User: Here is an antibody Fv designed against a DUF1488 family protein from an unclassified Burkholderia.

Target: MDRSSLVWAGVPHSSDGVVFQIQVGRGLQRFHIPRSILERAFDLERLASDARQIECFYEHLAPILAVARKARSIAKADTVSLKVADFVRTGSAWTGQDSWVVTR

Starting design: VH: EVQLVESGGGVVQPGGSLRLSCVASGFTLHIDPINWVRQAPGKGLEWVAFVLFVINQKYYAESVRGRFTISRDDSKNTVFLQMDSLRPEDTAIYYCAKEDFDVSDSSYEVVLRHWGQGTLVTVSS VL: QSALTQPASVSGSPGQSITISCTGTSSDIIDGAPISWYRQHPGEAPKAIIFDASYRPSGISNRFSGSKFGNTASLTISGLQAEDEADYYCAAIVVGGRWLFGGGTKVTVL

Predicted complex (target, then binder):
């Protein structure tokens, strides 16, 4: 369902993450998810290629789109850059260094 | 360099089948959207189908839904368009095309940047 | 029925400027949707026309420019030349990643 709102996604020439556009309400909104967020929130490897960035984006499409829709309700810009603070980790398993091990 | 080469067109009777191929080079099929676009003789461009293999997302124009199927062979970097139950109105040159994302400081554009040469499908009795 | 309306033909003399319009039949299609333009010479595949100076590909003339206002996109060809005689299509990418093409405009150089 959430995937149906996506119009396009691509890696900008800066190679800094993914820029994408989704339907929000009756309009369209562009977003940018920086490479640093893909690395920190979605386990993208350092020095990842553009191909790996876009693949990582698609592997995590649902949570990224959910955060993007929420971030849009707060910010008014032609392109809304997502921030680390826009991503929420919940659950008792993520309590520090050892929380990474629980996902295995 | 990105290149796309279509093949598999020909002449078939109504109700027949054909399989078109789109051989890609210079990129991999996994993460890039691939579109099929056709053009009937003397007519305009008509979008037919698209695929994004990384999320197994496929869409078909209503005029071909249920009759056309997209698949791939990763060992040959090739997309297939299986066309079944062909009708005279399916007569067209069929192109495969790859999207590209063009960015400037002031604008974002999405364009079907790369096209094959096309392959002709003729459906007649 | 095409969701994008273009004039069937436009003509001009060498050196003139011409404009091709592309109007959405639904305001939601054009508003905010990426619009692109394609030129097709007889017997050839369509070729994308890109207007961004930062990413100027080989073979794209500065004479081509685009604009968008409301539900209408426009392609302008300045300094019209014989090689500009071709069919021109606008297209929009819409929700779900699908493409919609205009009906096409034949440009004639007189």
């Amino acid at each position: 369902m959430d995937r149906s709102s996506l119009v396009w996604a691509g890696v900008p020439h800066s190679s800094d993450g993914v820029v994408f556009q989704i339907q929000v309400g009756r309009g369209l909104q562009r977003f940018h998810i920086p490479r640093s967020i893909l690395e920190r929130a979605f386990d993208l490897e350092r020095l990842a290629s553009d191909a790996r960035q876009i693949e990582c984006f698609y592997e995590h499409l649902a949570p990224i789109l959910a955060v993007a829709r929420k971030a849009r309700s707060i910010a008014k810009a032609d392109t809304v850059s997502l921030k680390v603070a826009d991503f929420v980790r919940t659950g008792s398993a993520w309590t520090g260094q050892d929380s990474w091990v629980v996902t295995r | 360099e990105v290149q796309l080469v279509e093949s598999g067109g020909g002449v078939v009777q109504p109700g027949g089948s054909l399989r078109l191929s789109c051989v890609a080079s210079g990129f991999t099929l996994h993460i890039d959207p691939i579109n099929w676009v056709r053009q009937a003789p003397g007519k305009g461009l008509e979008w037919v189908a698209f695929v994004l293999f990384v999320i197994n997302q496929k869409y078909y124009a209503e005029s071909v839904r249920g009759r056309f199927t997209i698949s791939r062979d990763d060992s040959k970097n090739t997309v297939f368009l299986q066309m079944d139950s062909l009708r005279p109105e399916d007569t067209a040159i069929y192109y495969c095309a790859k999207e590209d994302f063009d960015v400037s400081d002031s604008s974002y554009e999405v364009v079907l940047r790369h096209w094959g040469q096309g392959t002709l499908v003729t459906v007649s009795s | 029925q095409s969701a994008l309306t273009q004039p069937a033909s436009v003509s001009g003399s060498p050196g003139q400027s011409i404009t091709i319009s592309c109007t959405g039949t639904s305001s939601d299609i054009i508003d905010g949707a990426p619009i692109s333009w394609y030129r097709q010479h007889p017997g050839e595949a369509p070729k994308a026309i890109i207007f961004d100076a930062s990413y100027r590909p080989s073979g794209i003339s500065n004479r081509f420019s685009g604009s968008k206002f409301g539900n209408t996109a426009s392609l302008t060809i300045s300094g019209l030349q014989a090689e500009d005689e071709a069919d021109y299509y606008c297209a929009a990418i819409v929700v779900g990643g699908r493409w919609l093409f205009g009906g096409g405009t034949k440009v004639t150089v007189l």

How does it sit?

Reply: Bear in mind that every structure and binding effect here is a computed estimate, not a measurement. Numbering runs sequentially along each chain.

Heavy-chain Phe101, Tyr108 and Val110 and light-chain Pro34 gather around Trp8, on a target strand. Heavy-chain CDR-H1 and CDR-H2 lie against the target helix bearing Glu55 and Tyr58, while light-chain CDR-L3 follows target residues Ser5 to Val7.

User: Heavy-chain Leu52 rests on target Tyr58. What does p.Leu52Phe do?

Reply: It is predicted to weaken binding relative to the start. The mutant has no reliable pose, so crowding by the rigid ring is only a guess.

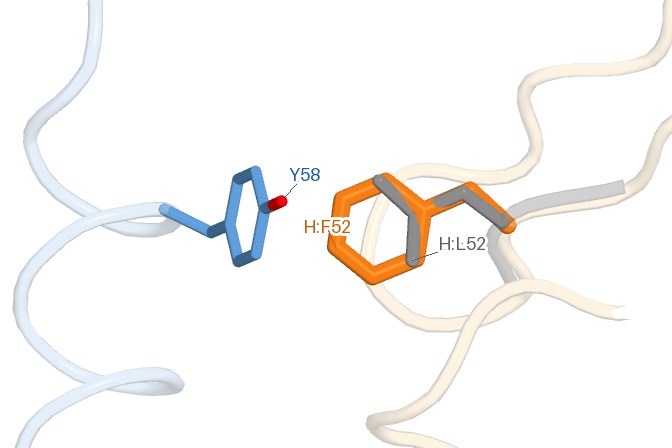
Heavy-chain p.Leu52Phe laid onto the earlier pose near target Tyr58, with the old side chain gray, the new orange and target residues blue. These views use one predicted model apiece and draw its polar contacts as dashes; the text goes by what most predictions agree on, which may be fewer bonds.

User: Light-chain Val94 grazes target Val7, and Val95 meets Ser5 and Gln23. What about p.Val94Gln with p.Val95Pro?

Reply: The pair is predicted to stabilize the complex and becomes the running best. Gln94 brushes target Leu6 and Val7, while Pro95 sits against Val7 and Gln23. Proline may stiffen CDR-L3 in a suitable shape, though neither substitution is tested alone.

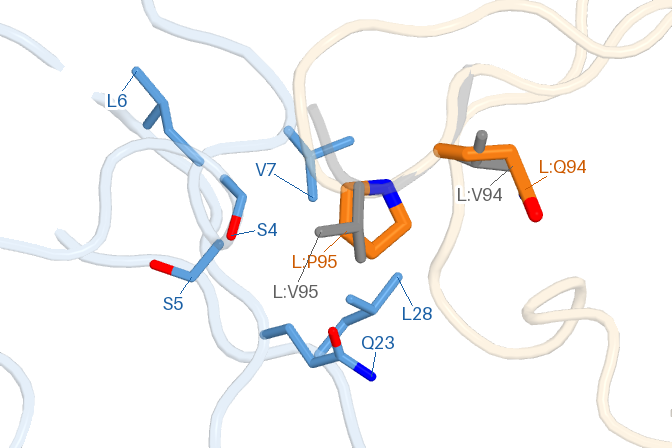
Light-chain p.Val94Gln and p.Val95Pro near target Leu6, Val7 and Gln23.

User: Heavy-chain Val54 also touches target Tyr58. And p.Val54Tyr?

Reply: This is predicted to impair binding severely. No dependable pose emerges; perhaps a ring cannot fit against the helix here.

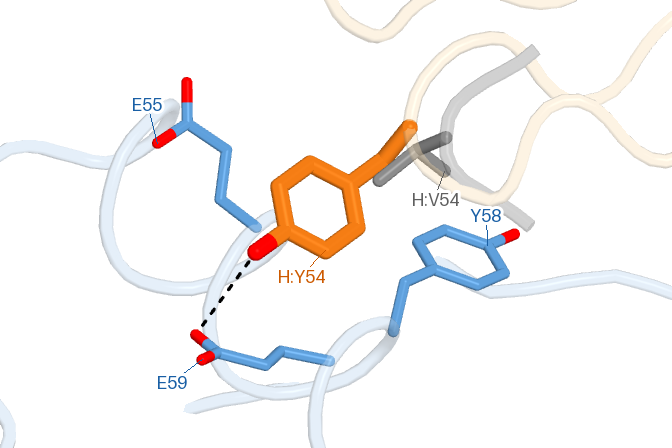
Heavy-chain p.Val54Tyr near target Glu55, Tyr58 and Glu59.

User: Next come heavy-chain p.Ile31Leu and p.Tyr108Pro. Ile31 contacts target Ala51, Ile54 and Glu55; Tyr108 contacts Trp8 and Arg30.

Reply: Together they are predicted to destabilize the complex. Both new residues keep those partners, but heavy-chain His30 loses its hydrogen bond to target Glu55. That loss may contribute, though either substitution could be responsible.

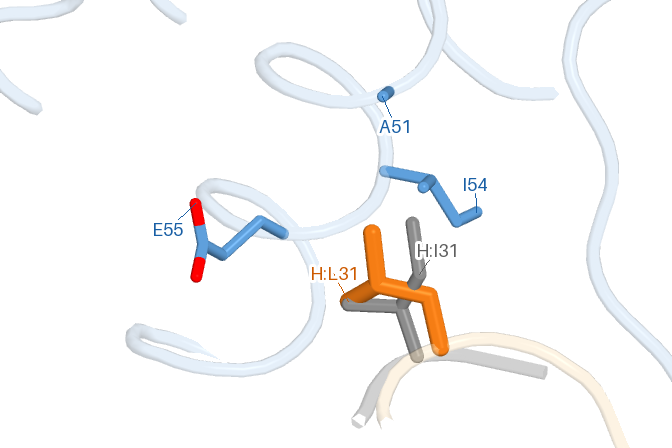
Heavy-chain p.Ile31Leu near target Ala51, Ile54 and Glu55.

User: Heavy-chain Phe101 lies on target Trp8 and Gly10. How does p.Phe101Asn fare?

Reply: It is predicted to strengthen binding, and the mutant becomes the running best. Asn101 only skims target Trp8 through Val11, while heavy-chain Val103 gains Gly10 and Ile55 leaves Arg3. A smaller side chain may let CDR-H3 settle closer to the strand.

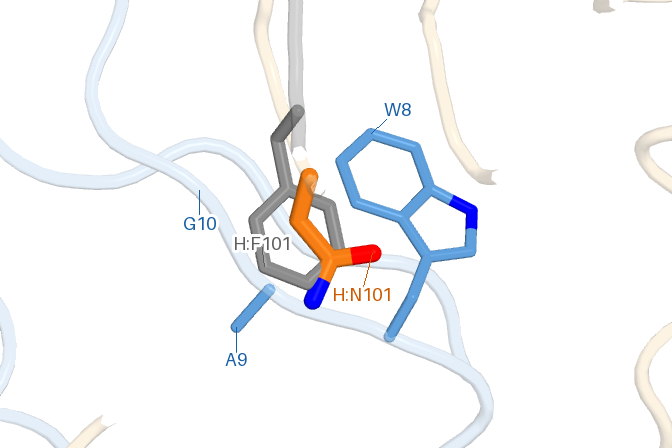
Heavy-chain p.Phe101Asn near target Trp8, Ala9 and Gly10.

User: Suppose that lightly touching Asn101 takes p.Asn101Ile, alongside light-chain p.Pro95Tyr. Pro95 now contacts target Ser5, Val7 and Gln23.

Reply: The combination is predicted to weaken binding. Ile101 meets target Trp8 and Ala9, and Tyr95 trades Val7 for Ser4. Despite new light-chain contacts with target Leu28, light-chain Pro34 leaves Trp8 and heavy-chain Tyr108 loses a hydrogen bond to Arg30, suggesting a shifted fit.

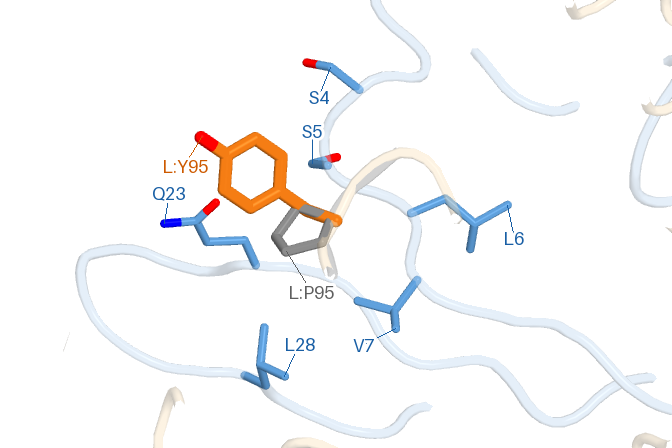
Light-chain p.Pro95Tyr near target Ser4, Ser5, Val7 and Gln23.

User: What about heavy-chain p.Val110Tyr with light-chain p.Gln94Trp? Val110 touches target Trp8, and Gln94 brushes Leu6 and Val7.

Reply: This mutant is predicted to destabilize the complex greatly and cannot be placed with confidence. Either bulky ring might obstruct the approach to the strand.

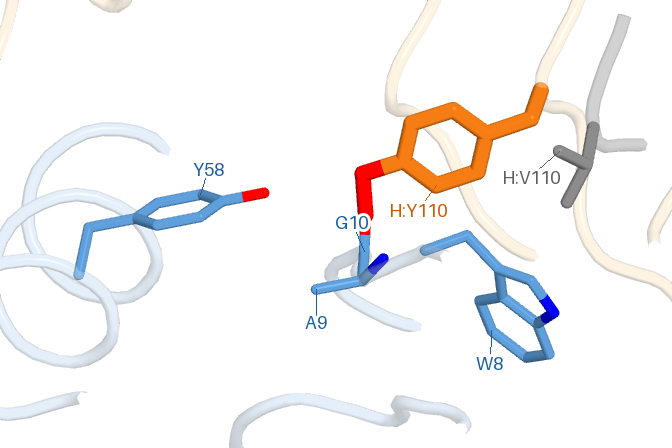
Heavy-chain p.Val110Tyr near target Trp8, Ala9 and Gly10.

User: Heavy-chain Asp102 hydrogen-bonds to target His13. Tyr108 lies against Trp8 and bonds to Arg30 and Thr79. What follows from p.Asp102Pro with p.Tyr108Ser?

Reply: They are predicted to weaken binding sharply. Pro102 has no lasting target contact. Ser108 still touches target Trp8 and bonds to Arg30, but loses Thr79 and the packing against Arg30. Proline's lack of a polar side chain and the missing ring could both matter.

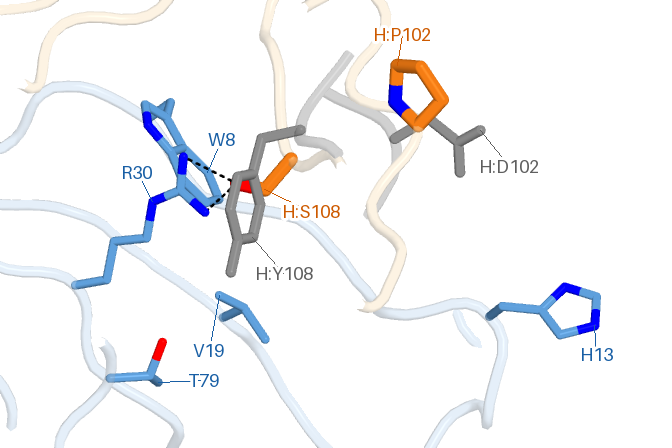
Heavy-chain p.Asp102Pro and p.Tyr108Ser near target Trp8, His13, Arg30 and Thr79.

User: Light-chain Ile29 leans on target Leu28, which Ala33 just reaches. And p.Ile29Asp with p.Ala33Trp?

Reply: The pair is predicted to impair binding heavily, leaving no trustworthy pose. A charge beside leucine or an oversized ring could explain it.

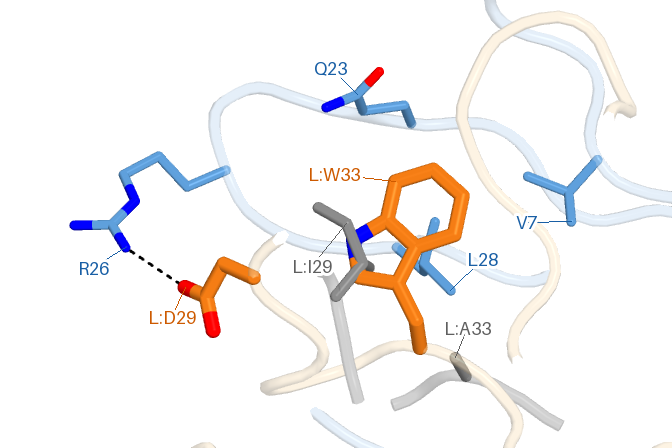
Light-chain p.Ile29Asp and p.Ala33Trp near target Val7, Gln23 and Leu28.

User: Back at heavy-chain Asn101, which skims target Trp8 through Val11, what does p.Asn101Val do?

Reply: It is predicted to leave binding essentially unchanged, so asparagine stays. Val101 nestles against target Trp8, Ala9 and Gly10, while heavy-chain Asp102 loses its packing against His13. Compactness seems to matter more than polarity at 101.

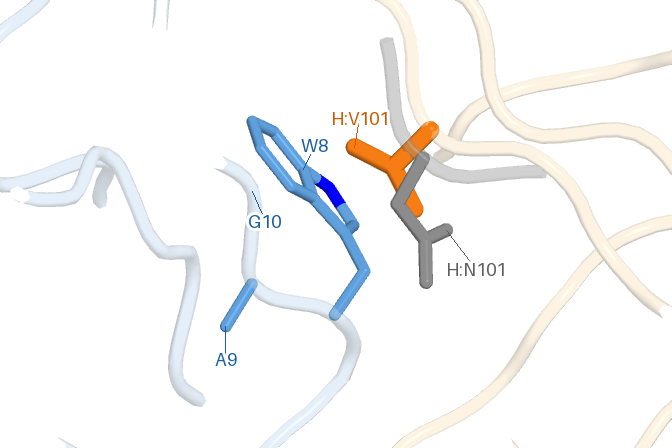
Heavy-chain p.Asn101Val near target Trp8, Ala9 and Gly10.

User: Consider heavy-chain p.Val110Leu, at the target Trp8 contact, with light-chain p.Asp31Trp, where aspartate has no consistent partner.

Reply: These are predicted to destabilize the complex markedly. The pose is uncertain, and although both add bulk, neither can be singled out.

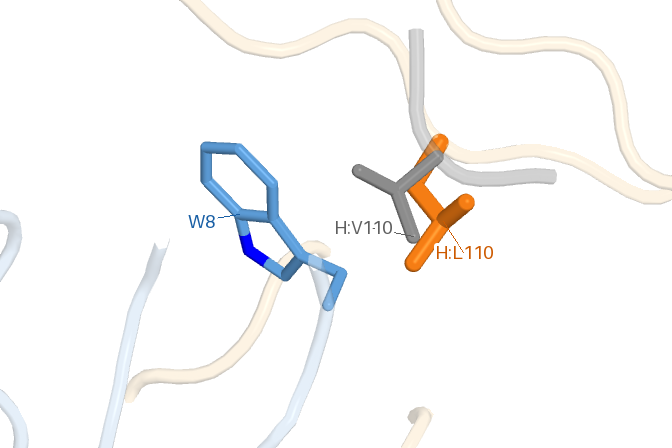
Heavy-chain p.Val110Leu near target Trp8.

User: How about light-chain p.Pro95Phe alone, replacing the proline against target Ser5, Val7 and Gln23?

Reply: It is predicted to weaken binding greatly. Phe95 keeps target Gln23 and reaches Leu28 but abandons Ser5 and Val7, and light-chain Ile29 loses Leu28. Scattered gains elsewhere apparently cannot replace proline's close fit against the strand.

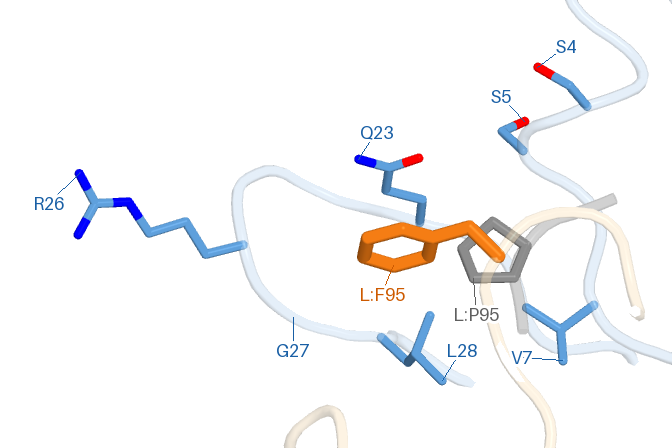
Light-chain p.Pro95Phe near target Ser5, Val7, Gln23 and Leu28.

User: Heavy-chain Gln57 touches target Arg3, and Asp102 both touches and hydrogen-bonds to His13. What of p.Gln57Met with p.Asp102Ser?

Reply: This mutant is predicted to improve binding and takes over as the running best. Met57 lies along target Arg3, and Ser102 keeps the His13 bond. New hydrogen bonds join the heavy-chain Ile55 backbone to target Arg3, and heavy-chain Asn101 to the target Ala9 backbone. These may explain the gain, which belongs to the pair.

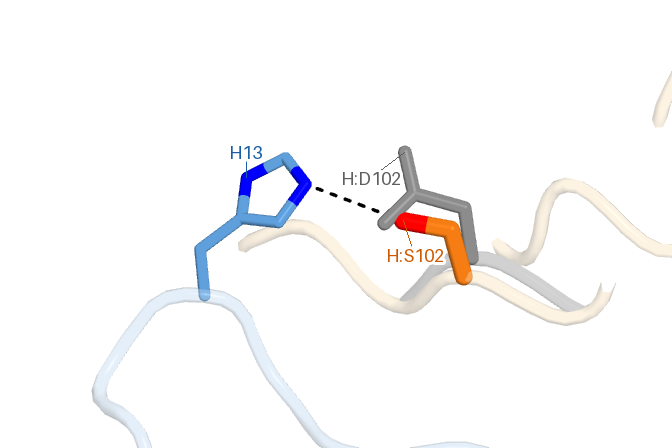
Heavy-chain p.Asp102Ser near target His13.

User: And light-chain p.Ala33Tyr with p.Pro95Trp? Ala33 grazes target Leu28, while Pro95 still meets Ser5, Val7 and Gln23.

Reply: They are predicted to impair binding substantially. Tyr33 reaches target Val7 and Leu28, Trp95 swaps Val7 for Ser4, and light-chain Gly97 loses its backbone hydrogen bond to Leu6. Like the other aromatics at 95, tryptophan leaves Val7 and may distort the loop, though Tyr33 could contribute.

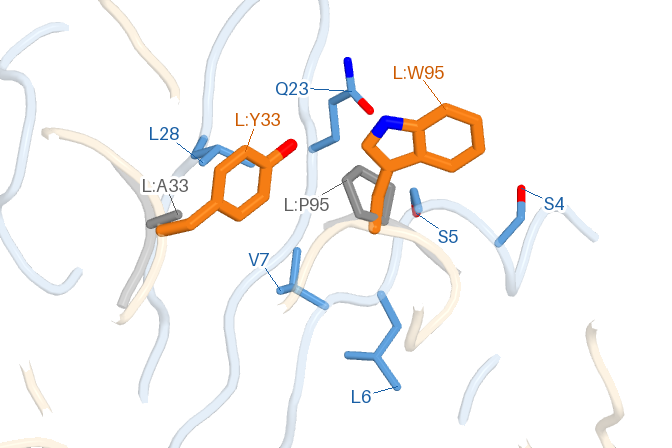
Light-chain p.Ala33Tyr and p.Pro95Trp near target Leu6, Val7 and Leu28.

User: Heavy-chain Ile55 contacts target Tyr58 and bonds to Arg3. Val103 sits among Trp8, Gly10, Pro12 and Val19. What about p.Ile55Tyr with p.Val103Ser?

Reply: The two are predicted to destabilize the complex. Tyr55 touches target Arg3, Tyr58 and Leu61 but drops the hydrogen bond. Ser103 retains only valine's backbone bond to target His13. Giving up that nonpolar packing is a plausible cost, though it is not isolated.

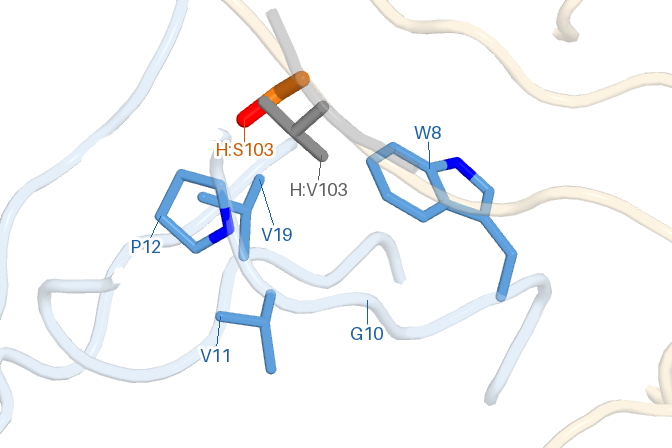
Heavy-chain p.Val103Ser near target Trp8, Gly10, Pro12 and Val19.

User: What does heavy-chain p.Val110Trp do by itself, where valine meets target Trp8?

Reply: It is predicted to weaken binding drastically, and no convincing pose remains. Every mutant enlarging this residue fares similarly, suggesting little spare room beside Trp8.

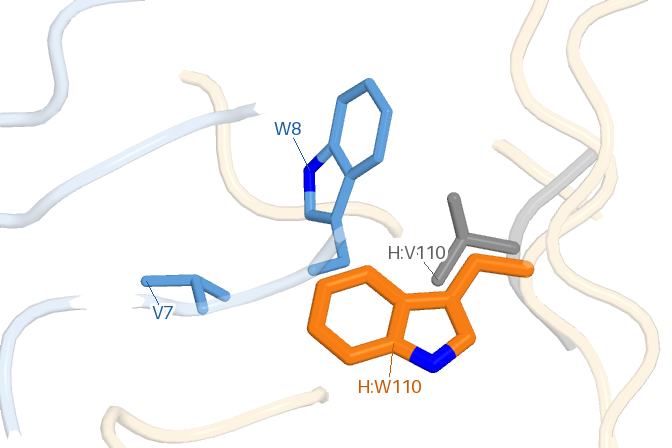
Heavy-chain p.Val110Trp near target Val7 and Trp8.

User: Heavy-chain Ser107 makes no persistent target contact. And p.Ser107Gly?

Reply: It is predicted to have little effect on binding and is not kept. Gly107 also stays clear of the target. Heavy-chain Ser104 gains contact with target His13 while Ser102 loses its bond there, changes that may offset each other.

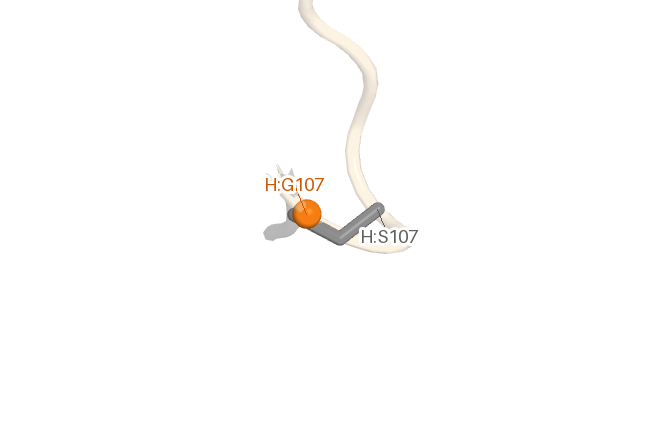
Heavy-chain p.Ser107Gly, with no target residue close enough to draw.

User: Which design comes out best overall?

Reply: The one carrying heavy-chain p.Gln57Met, p.Phe101Asn and p.Asp102Ser with light-chain p.Val94Gln and p.Val95Pro. It is predicted to bind far better than the start, with a confidently modelled interface.

Final design: VH: EVQLVESGGGVVQPGGSLRLSCVASGFTLHIDPINWVRQAPGKGLEWVAFVLFVINMKYYAESVRGRFTISRDDSKNTVFLQMDSLRPEDTAIYYCAKEDNSVSDSSYEVVLRHWGQGTLVTVSS VL: QSALTQPASVSGSPGQSITISCTGTSSDIIDGAPISWYRQHPGEAPKAIIFDASYRPSGISNRFSGSKFGNTASLTISGLQAEDEADYYCAAIQPGGRWLFGGGTKVTVL

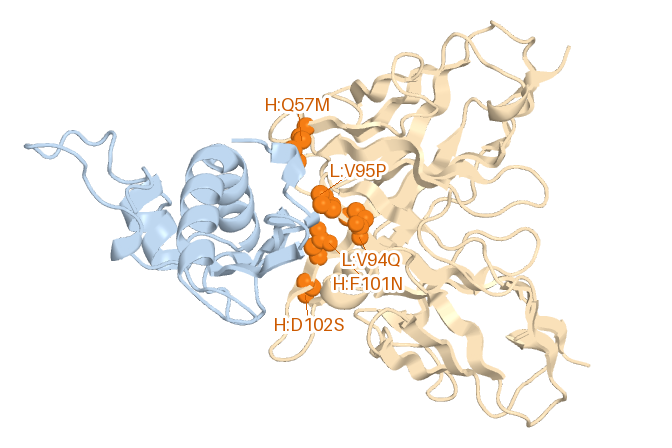
The final complex, with the target pale blue, the binder pale orange and side chains differing from the start as orange spheres.

User: So what does this target want from a binder?

Reply: The predictions favor a close fit around target Trp8, with valines at heavy-chain 103 and 110, Tyr108 also reaching target Arg30, and a compact asparagine or valine at 101. A small polar residue at heavy-chain 102 suits target His13.

Along the target helix, they favor keeping aliphatic heavy-chain Ile31, Leu52, Val54 and Ile55, with His30 bonding to target Glu55 and Met57 beside Arg3. In the light chain, they favor Pro95 against target Val7, with Gly96 and Gly97 bonding to the Leu6 backbone.

Above all, they argue against aromatic rings at heavy-chain 52, 54 and 110 and light-chain 95. More tentatively, since the evidence comes from paired substitutions, they disfavor replacing heavy-chain Val103 or Tyr108, or adding bulk or charge near target Leu28.